Mutations in a minibinder against cold shock-like protein CspA

The target is the cold shock-like protein CspA from Pseudomonadota.

Target sequence: MPTGTVKWFNDAKGFGFIQPDGGGPDAFAHFSAIEGEGFKSLKEGARVSFELNNGAKGLMATHILAERSAALPAQAAQDSPGPVT

Starting binder sequence: SLENMSLEELFELYKNLMKEFKRKEKEGDEKAMEELAEQIAMTFMEVMMKLAAQKYSEEEMNKMSPKELFQKLSDSGFERFENFLAQ

Here is the predicted structure of the unmutated complex.
């Protein structure tokens, strides 16, 4: 199972990069690929597990899960999306 | 393919994918969310690459990793996309 460390993540813009433990290129991370409930964000230095996908424009991380010891704060989890018709 | 789409087409595609993602989230359809997330990430990366091509020469882009390039864009050069999404 691939694991790594969040290099940086811009909360306002919803993307960042993860450094895989095994080396190789940093992997792009979009907030929609973060699993779990609550605010989809990552902290710089957080430990994550993920899957790697080779895309035409570079390496992407999918199925991103923050590990408990460095997990994202569970803040704003109750800011659920409003009702949508 | 995404590479052939204009920035405006990519902006619309991203916006539409995110709307569908939110809809599937409300439905609790996790499998659809995962499939959409992959498409969203690919579209976002293409948007970022095209924004970079408007700001940097081909030579400059060839000297930067995607991480470096996207970090620079997030600092400045992302405003047009953000303004579009806020509409």
């Amino acid at each position: 199972m691939p694991t790594g460390t969040v290099k940086w993540f811009n909360d306002a813009k919803g993307f960042g990069f993860i450094q895989p433990d095994g080396g190789g290129p940093d992997a792009f991370a979009h907030f929609s690929a973060i699993e779990g409930e609550g605010f989809k964000s990552l902290k710089e230095g957080a430990r994550v597990s993920f899957e790697l996908n080779n895309g035409a424009k570079g390496l992407m991380a999918t199925h991103i899960l923050a590990e408990r010891s460095a997990a994202l704060p569970a803040q704003a989890a109750q800011d659920s999306p409003g009702p949508v018709t | 393919s995404l590479e052939n789409m204009s920035l405006e087409e990519l902006f619309e595609l991203y916006k539409n994918l995110m709307k569908e993602f939110k809809r599937k989230e409300k439905e609790g359809d996790e499998k659809a969310m995962e499939e959409l997330a992959e498409q969203i990430a690919m579209t976002f990366m293409e948007v970022m690459m095209k924004l970079a091509a408007q700001k940097y020469s081909e030579e400059e882009m060839n000297k930067m990793s995607p991480k470096e390039l996207f970090q620079k864009l997030s600092d400045s050069g992302f405003e047009r996309f953000e303004n579009f999404l806020a509409q």

All structures and effects on binding described here are computed, not measured.

The first variant carries Glu82Asn. In the starting binder, Glu82 on helix 5 lies against the target's Lys13 and forms a salt bridge with it. The variant ranks far lower, and the starting design remains the current lead. No reliable bound arrangement emerges. Asparagine is shorter and uncharged, so the loss of the charge pair is a likely contributor.

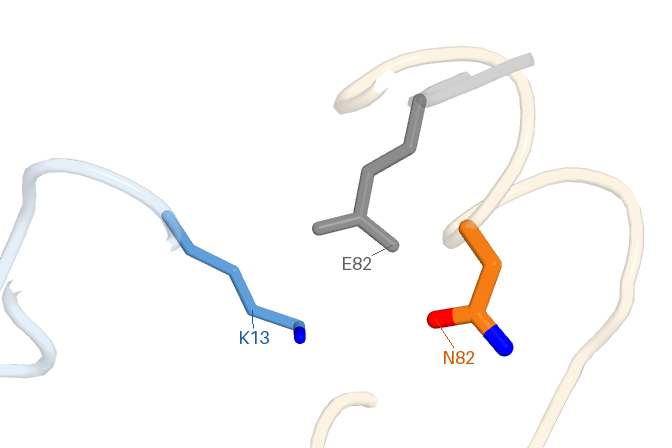
Glu82Asn overlaid on the earlier design's pose near target Lys13, with the old side chain in gray, the new one in orange and the target in blue. The close-ups each come from a single predicted structure, whose polar contacts are dashed; the text counts only contacts that most of the models share.

Pro66Met changes a helix 4 residue that only grazes the target's Phe17. The predicted effect is positive, and this variant becomes the current lead. Met66 rests against target Phe17 and Gly58, suggesting that a long, flexible, nonpolar side chain covers surface that proline cannot reach.

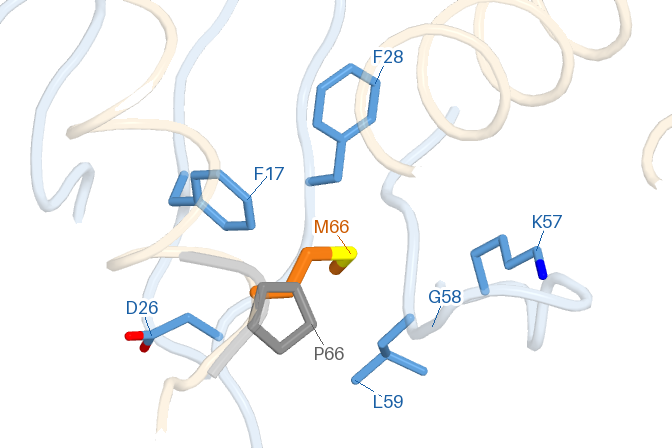
Pro66Met among target residues including Phe17, Phe28 and Gly58.

Also on helix 4, Gln71Lys replaces a glutamine that lies against the target's Trp8. The ranking is essentially unchanged, and the mutation is not kept. Lysine preserves the contact, probably because either side chain can lay its methylene groups on the indole ring.

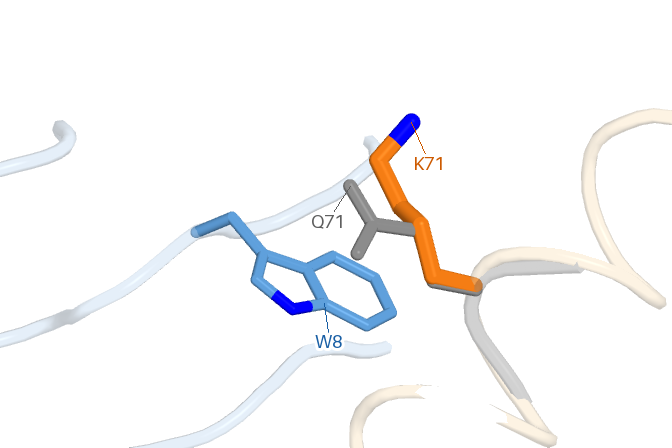
Gln71Lys beside target Trp8.

Met66Ser/Gln71Ala shortens both the methionine touching target Phe17 and Gly58 and the glutamine touching target Trp8. It ranks lower than the current lead. Ser66 still meets Phe17 and adds a hydrogen bond to the backbone of target Lys57, but loses Gly58, while Ala71 stays on Trp8. Reduced nonpolar coverage may outweigh the new bond, though neither mutation can be blamed alone.

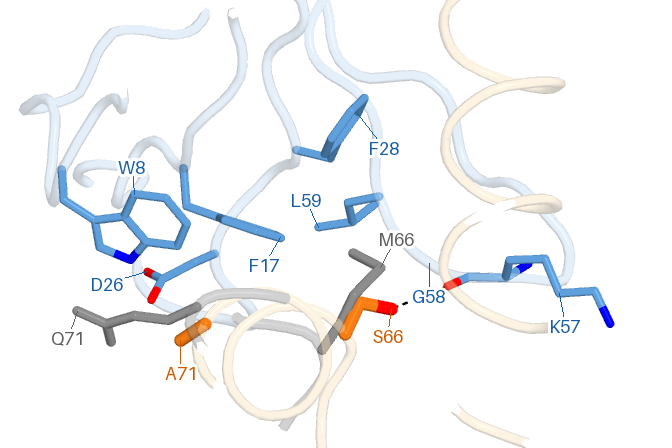
Met66Ser/Gln71Ala with target residues including Trp8, Phe17, Lys57 and Gly58.

On helix 2, Ile40Leu moves the branch point of a side chain that contacts the target's His30. The predicted effect is neutral, so isoleucine stays. Leu40 also contacts His30, and the site appears to accept either aliphatic shape.

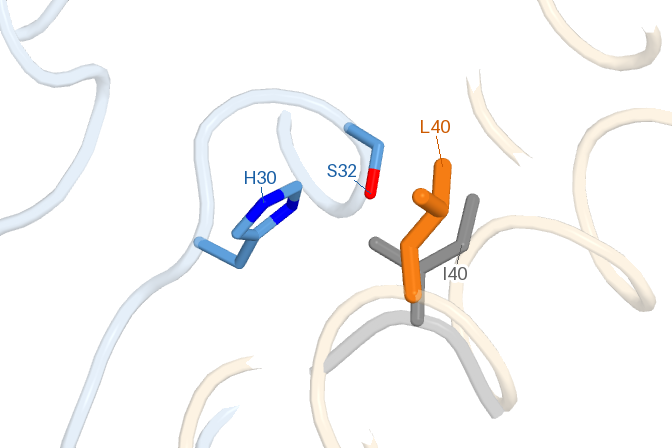
Ile40Leu near target His30 and Ser32.

Met45Ala/Phe70Thr alters two helices at once. Met45 on helix 2 touches target Phe28, Lys57, Gly58 and Met60, and Phe70 on helix 4 sits on target Phe15, Phe17 and Phe28. The predicted effect is strongly negative. The binder can no longer be placed with confidence. The smaller side chains presumably leave the target's aromatic face poorly covered, although their shares in the loss are unknown.

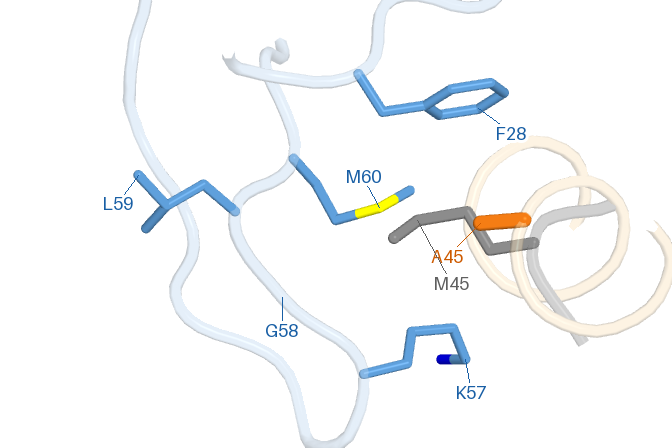
The Met45Ala mutation with target Phe28 and Lys57 through Met60.

Lys67Trp replaces a helix 4 lysine that lies along target Trp8, Phe17 and Asp26, forms a salt bridge with Asp26, and sits near the like charge of target Lys7. This variant ranks lower. Trp67 contacts Lys7, Trp8 and Phe17 but no longer Asp26. The charge repulsion is gone along with the salt bridge, and the bulky, rigid ring may fit this site awkwardly.

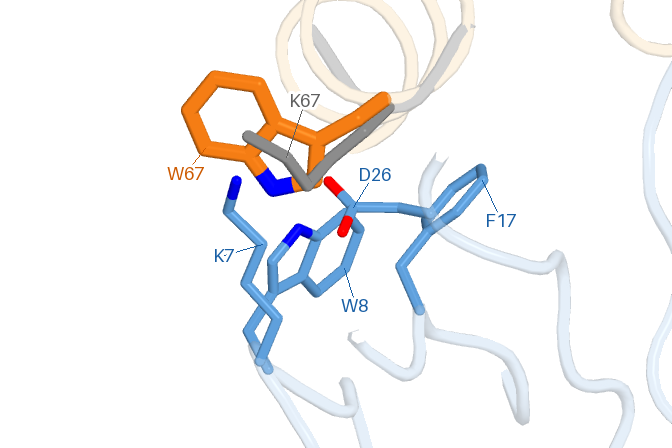
Lys67Trp with target Lys7, Trp8, Phe17 and Asp26.

Ala37Phe/Phe70Trp enlarges a helix 2 alanine that touches target Ser32, together with the phenylalanine on target Phe15, Phe17 and Phe28. The pair ranks far below the current lead. There is no dependable model of its contacts. Crowding at either position, or both, could keep the helices from settling on the target.

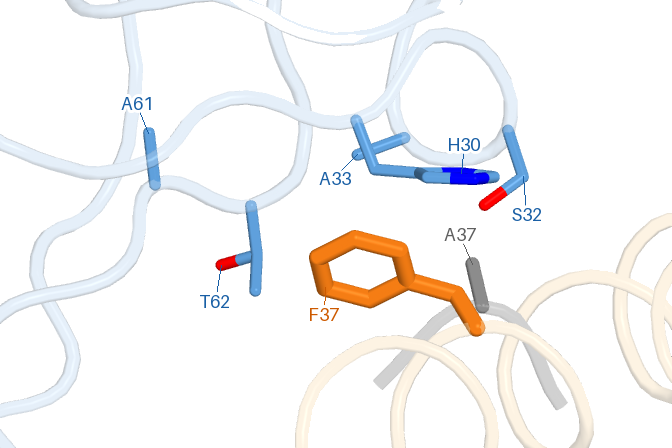
The Ala37Phe mutation near target residues including His30, Ser32 and Ala33.

Phe70Tyr adds only a hydroxyl to the ring that sits on target Phe15, Phe17 and Phe28. Its predicted effect is negative. Tyr70 keeps the same partners, so the contacts do not explain the drop. One possibility is the cost of burying a polar group among rings that offer it no good hydrogen bond.

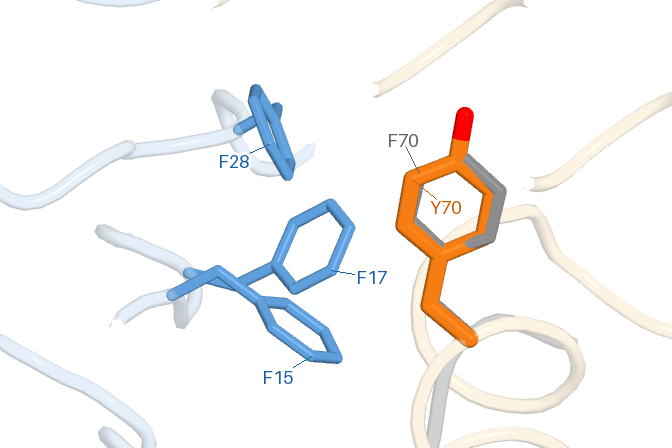
Phe70Tyr with target Phe15, Phe17 and Phe28.

Glu38Arg reverses the charge of a helix 2 residue resting on the target's Met60. The variant ranks about level with the current lead and is set aside. Arg38 only brushes target Met60, Thr62 and His63, which suggests that little depends on this position's charge or packing.

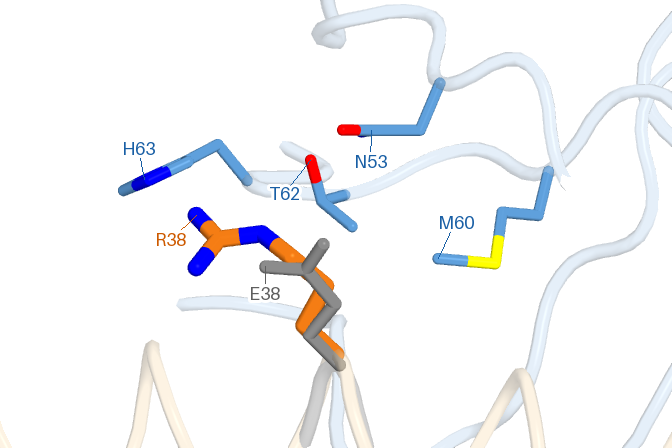
Glu38Arg with target Asn53, Met60, Thr62 and His63.

Earlier in helix 2, Glu34Pro removes a glutamate that touches target His63 and lies close to the negatively charged target Glu35. The ranking hardly moves, and glutamate is retained. Pro34 still touches His63. Any relief of repulsion seems either small or offset by proline's constraint on the backbone.

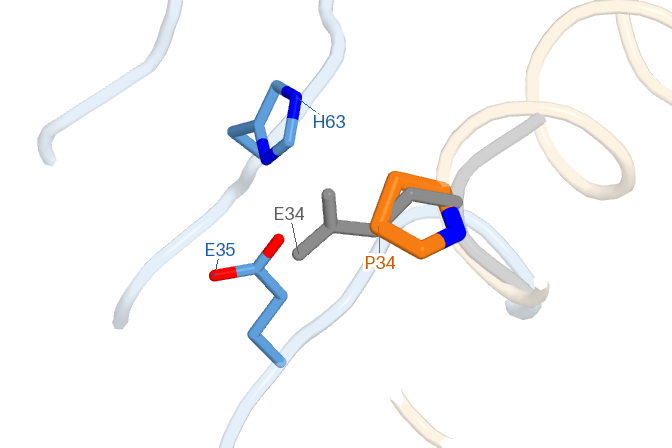
Glu34Pro near target Glu35 and His63.

Phe44Asn puts a small polar residue in place of a helix 2 ring that contacts target Phe15, Phe28 and His30. It ranks much lower. Asn44 keeps Phe28 and His30 but loses Phe15. The binder's Ser74 also leaves Phe15, while gaining a hydrogen bond to target Asn10. Poorer burial of the aromatic patch is the likely cause.

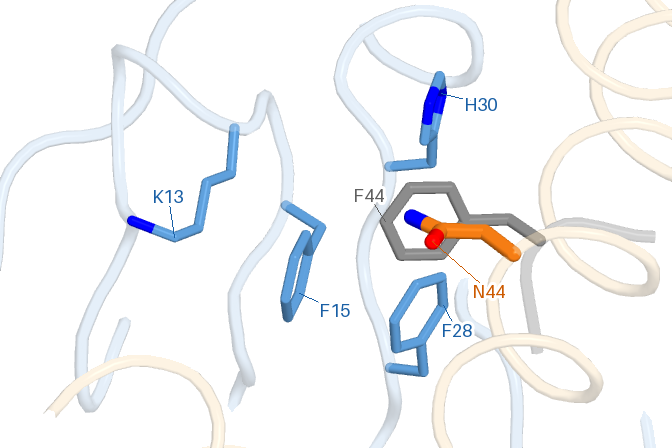
Phe44Asn with target Lys13, Phe15, Phe28 and His30.

Phe44Trp places a larger ring at the same position, where phenylalanine meets target Phe15, Phe28 and His30. The predicted effect is large and negative. Trp44 retains all these partners, but contacts shift elsewhere: binder Ile40 reaches target Ser32, and binder Met66 reaches target Phe28. The indole may force the binder to sit differently. Together with the asparagine result, this points to a site closely matched to phenylalanine.

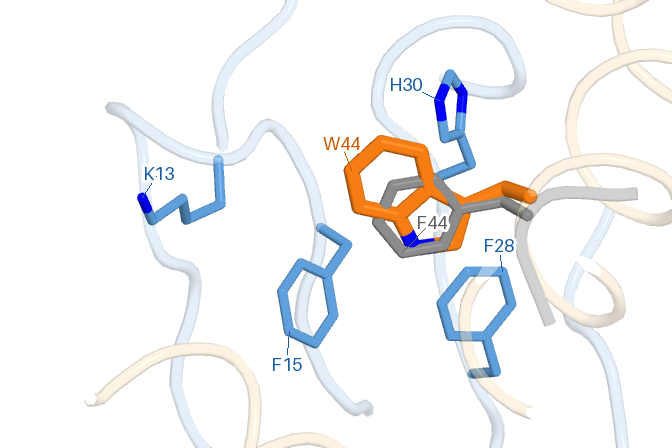
Phe44Trp with target Lys13, Phe15, Phe28 and His30.

Lys67Met exchanges the lysine that lies on target Trp8 and Phe17, paired with target Asp26 and close to target Lys7. The variant ranks higher and becomes the current lead, now carrying Met66 and Met67. Met67 contacts Lys7, Trp8 and Phe17, just as tryptophan does, and likewise gives up the salt bridge. The difference probably lies in shape, since methionine removes the repulsion while keeping a slender, flexible chain like that of lysine.

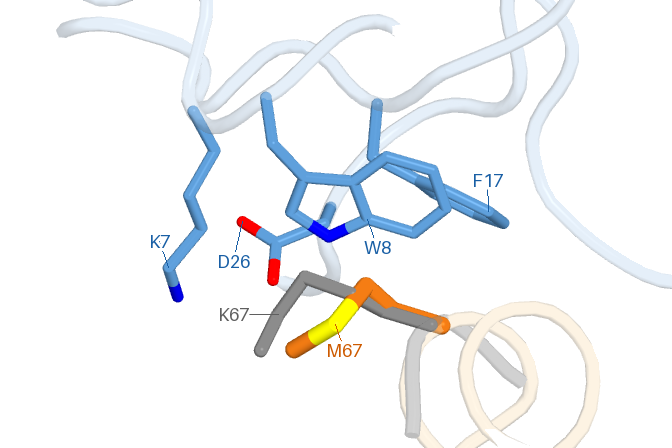
Lys67Met with target Lys7, Trp8, Phe17 and Asp26.

Glu34His/Met45Ile changes the glutamate beside target Glu35 and His63, and the methionine spanning target Phe28, Lys57, Gly58 and Met60. No appreciable effect is predicted, and neither mutation is carried forward. His34 keeps His63 and forms a hydrogen bond with Glu35. Ile45 loses only Gly58, but the binder's Glu46 loses its salt bridge to Lys57. These gains and losses may cancel, or each may be minor.

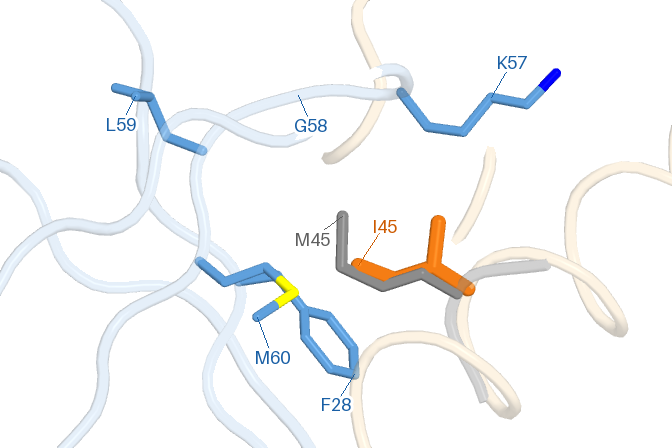
The Met45Ile mutation with target Phe28 and Lys57 through Met60.

Met67Tyr replaces the methionine now touching target Lys7, Trp8 and Phe17. It ranks below the current lead. Tyr67 keeps those contacts, adds target Asp26 and forms a hydrogen bond to Trp8, so the contacts alone do not account for the result. As with tryptophan, a rigid ring may adapt less well here than a flexible chain.

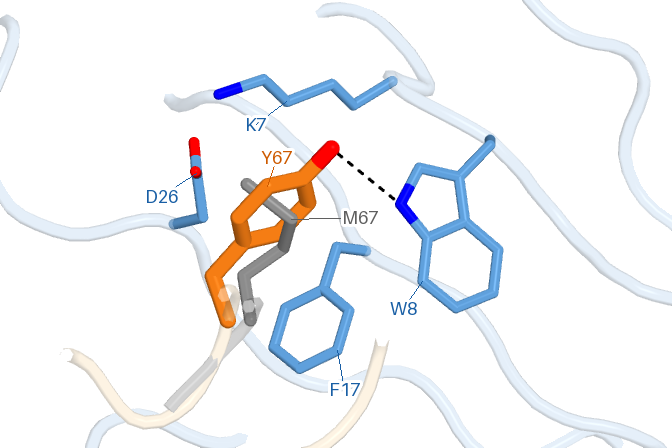
Met67Tyr with target Lys7, Trp8, Phe17 and Asp26.

Glu82Pro returns to the helix 5 glutamate that forms a salt bridge with target Lys13. The predicted effect is negative. Pro82 makes no lasting contact with the target. Both replacements at this position remove the charge and lower the ranking, which supports a role for the salt bridge, though it does not explain the larger drop with asparagine.

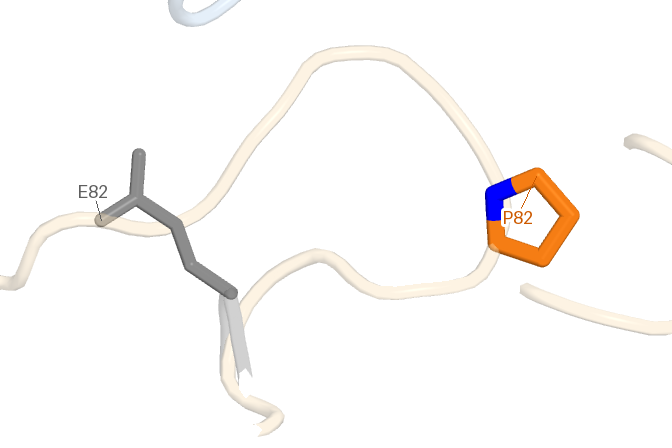
Glu82Pro, with the earlier binder overlaid on the new pose and no target residue near enough to be drawn.

Ala41Ser/Met49Tyr changes two helix 2 residues, an alanine against target Met60 and a methionine against target Lys57. The variant ranks higher, and both mutations pass into the current lead. Ser41 stays on Met60, while Tyr49 lies against Lys57 and forms a hydrogen bond to its backbone. Elsewhere, binder Phe78 loses contact with target Phe15. The new bond is a plausible source of the gain, but neither mutation is tested alone.

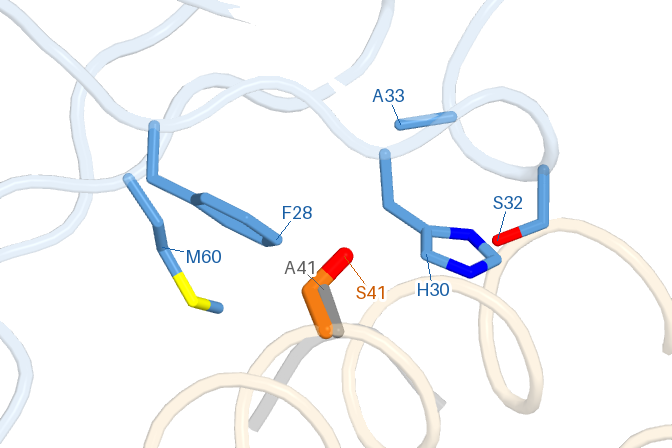
The Ala41Ser mutation with target residues including Phe28, His30 and Met60.

Ala37Gly/Ser74Gly removes the side chains of the helix 2 alanine touching target Ser32 and Ala33 and the helix 4 serine touching target Lys13 and Phe15. Here the predicted effect is negative. Gly37 only skims Ser32, and Gly74 scarcely reaches Lys13 and Phe15, although binder Ile40 gains contact with Ser32. Looser packing and glycine's tendency to destabilize helices could both contribute, at either position.

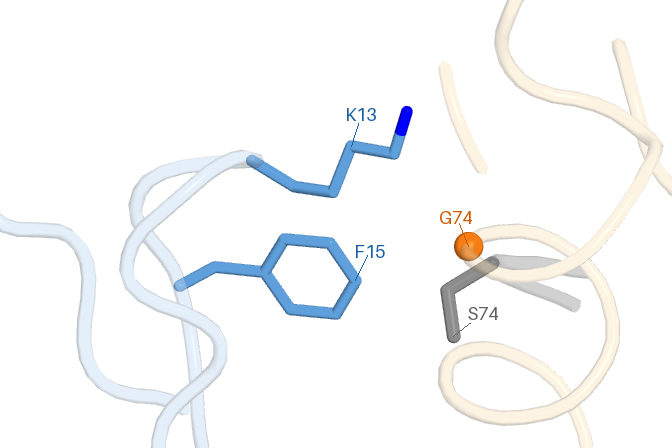
The Ser74Gly mutation beside target Lys13 and Phe15.

The best design overall carries Ala41Ser/Met49Tyr/Pro66Met/Lys67Met. It ranks far higher than the starting binder, and its interface is predicted with confidence.

Final binder sequence: SLENMSLEELFELYKNLMKEFKRKEKEGDEKAMEELAEQISMTFMEVMYKLAAQKYSEEEMNKMSMMELFQKLSDSGFERFENFLAQ

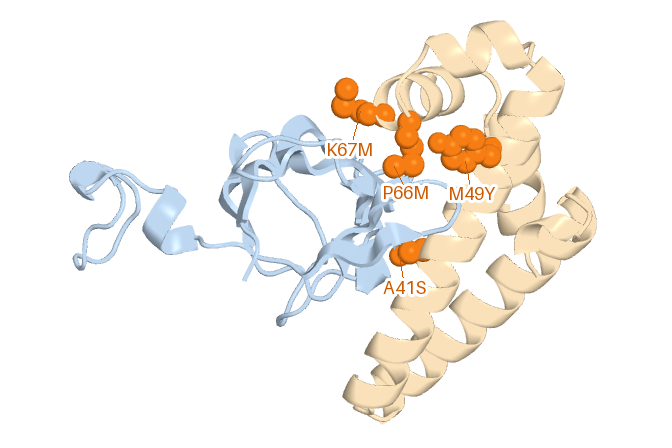
The whole final complex, with the target in pale blue, the binder in pale orange and the side chains that differ from the start as orange spheres.

The predictions favor a binder that covers CspA's exposed aromatic face, made of Trp8, Phe15, Phe17, Phe28 and His30, with closely fitting nonpolar side chains. Binder positions 44 and 70 lie at its center, and phenylalanine ranks highest of the residues tried at each. Met45 packs alongside them, and isoleucine is tolerated there in the company of His34. At binder positions 66 and 67, flexible methionines are favored against the target's Phe17 and its neighbors, even at the price of the salt bridge to target Asp26.

Around this center, the predictions favor glutamate at binder position 82 to pair with target Lys13, and the combination of Ser41 with Tyr49, whose hydroxyl can reach the backbone of target Lys57. Binder positions 34, 38, 40 and 71 accept the single mutations tried with little change.

The changes to avoid in the binder are a small polar residue or a larger ring at 44, a hydroxyl on the ring at 70, aromatic residues at 67 and loss of the charge at 82. Paired mutations also argue against shrinking 45 and 70 or 66 and 71, enlarging 37 and 70, or placing glycine at 37 and 74. On this surface, predicted binding appears to depend more on the fit of each side chain than on simply adding contacts or hydrogen bonds.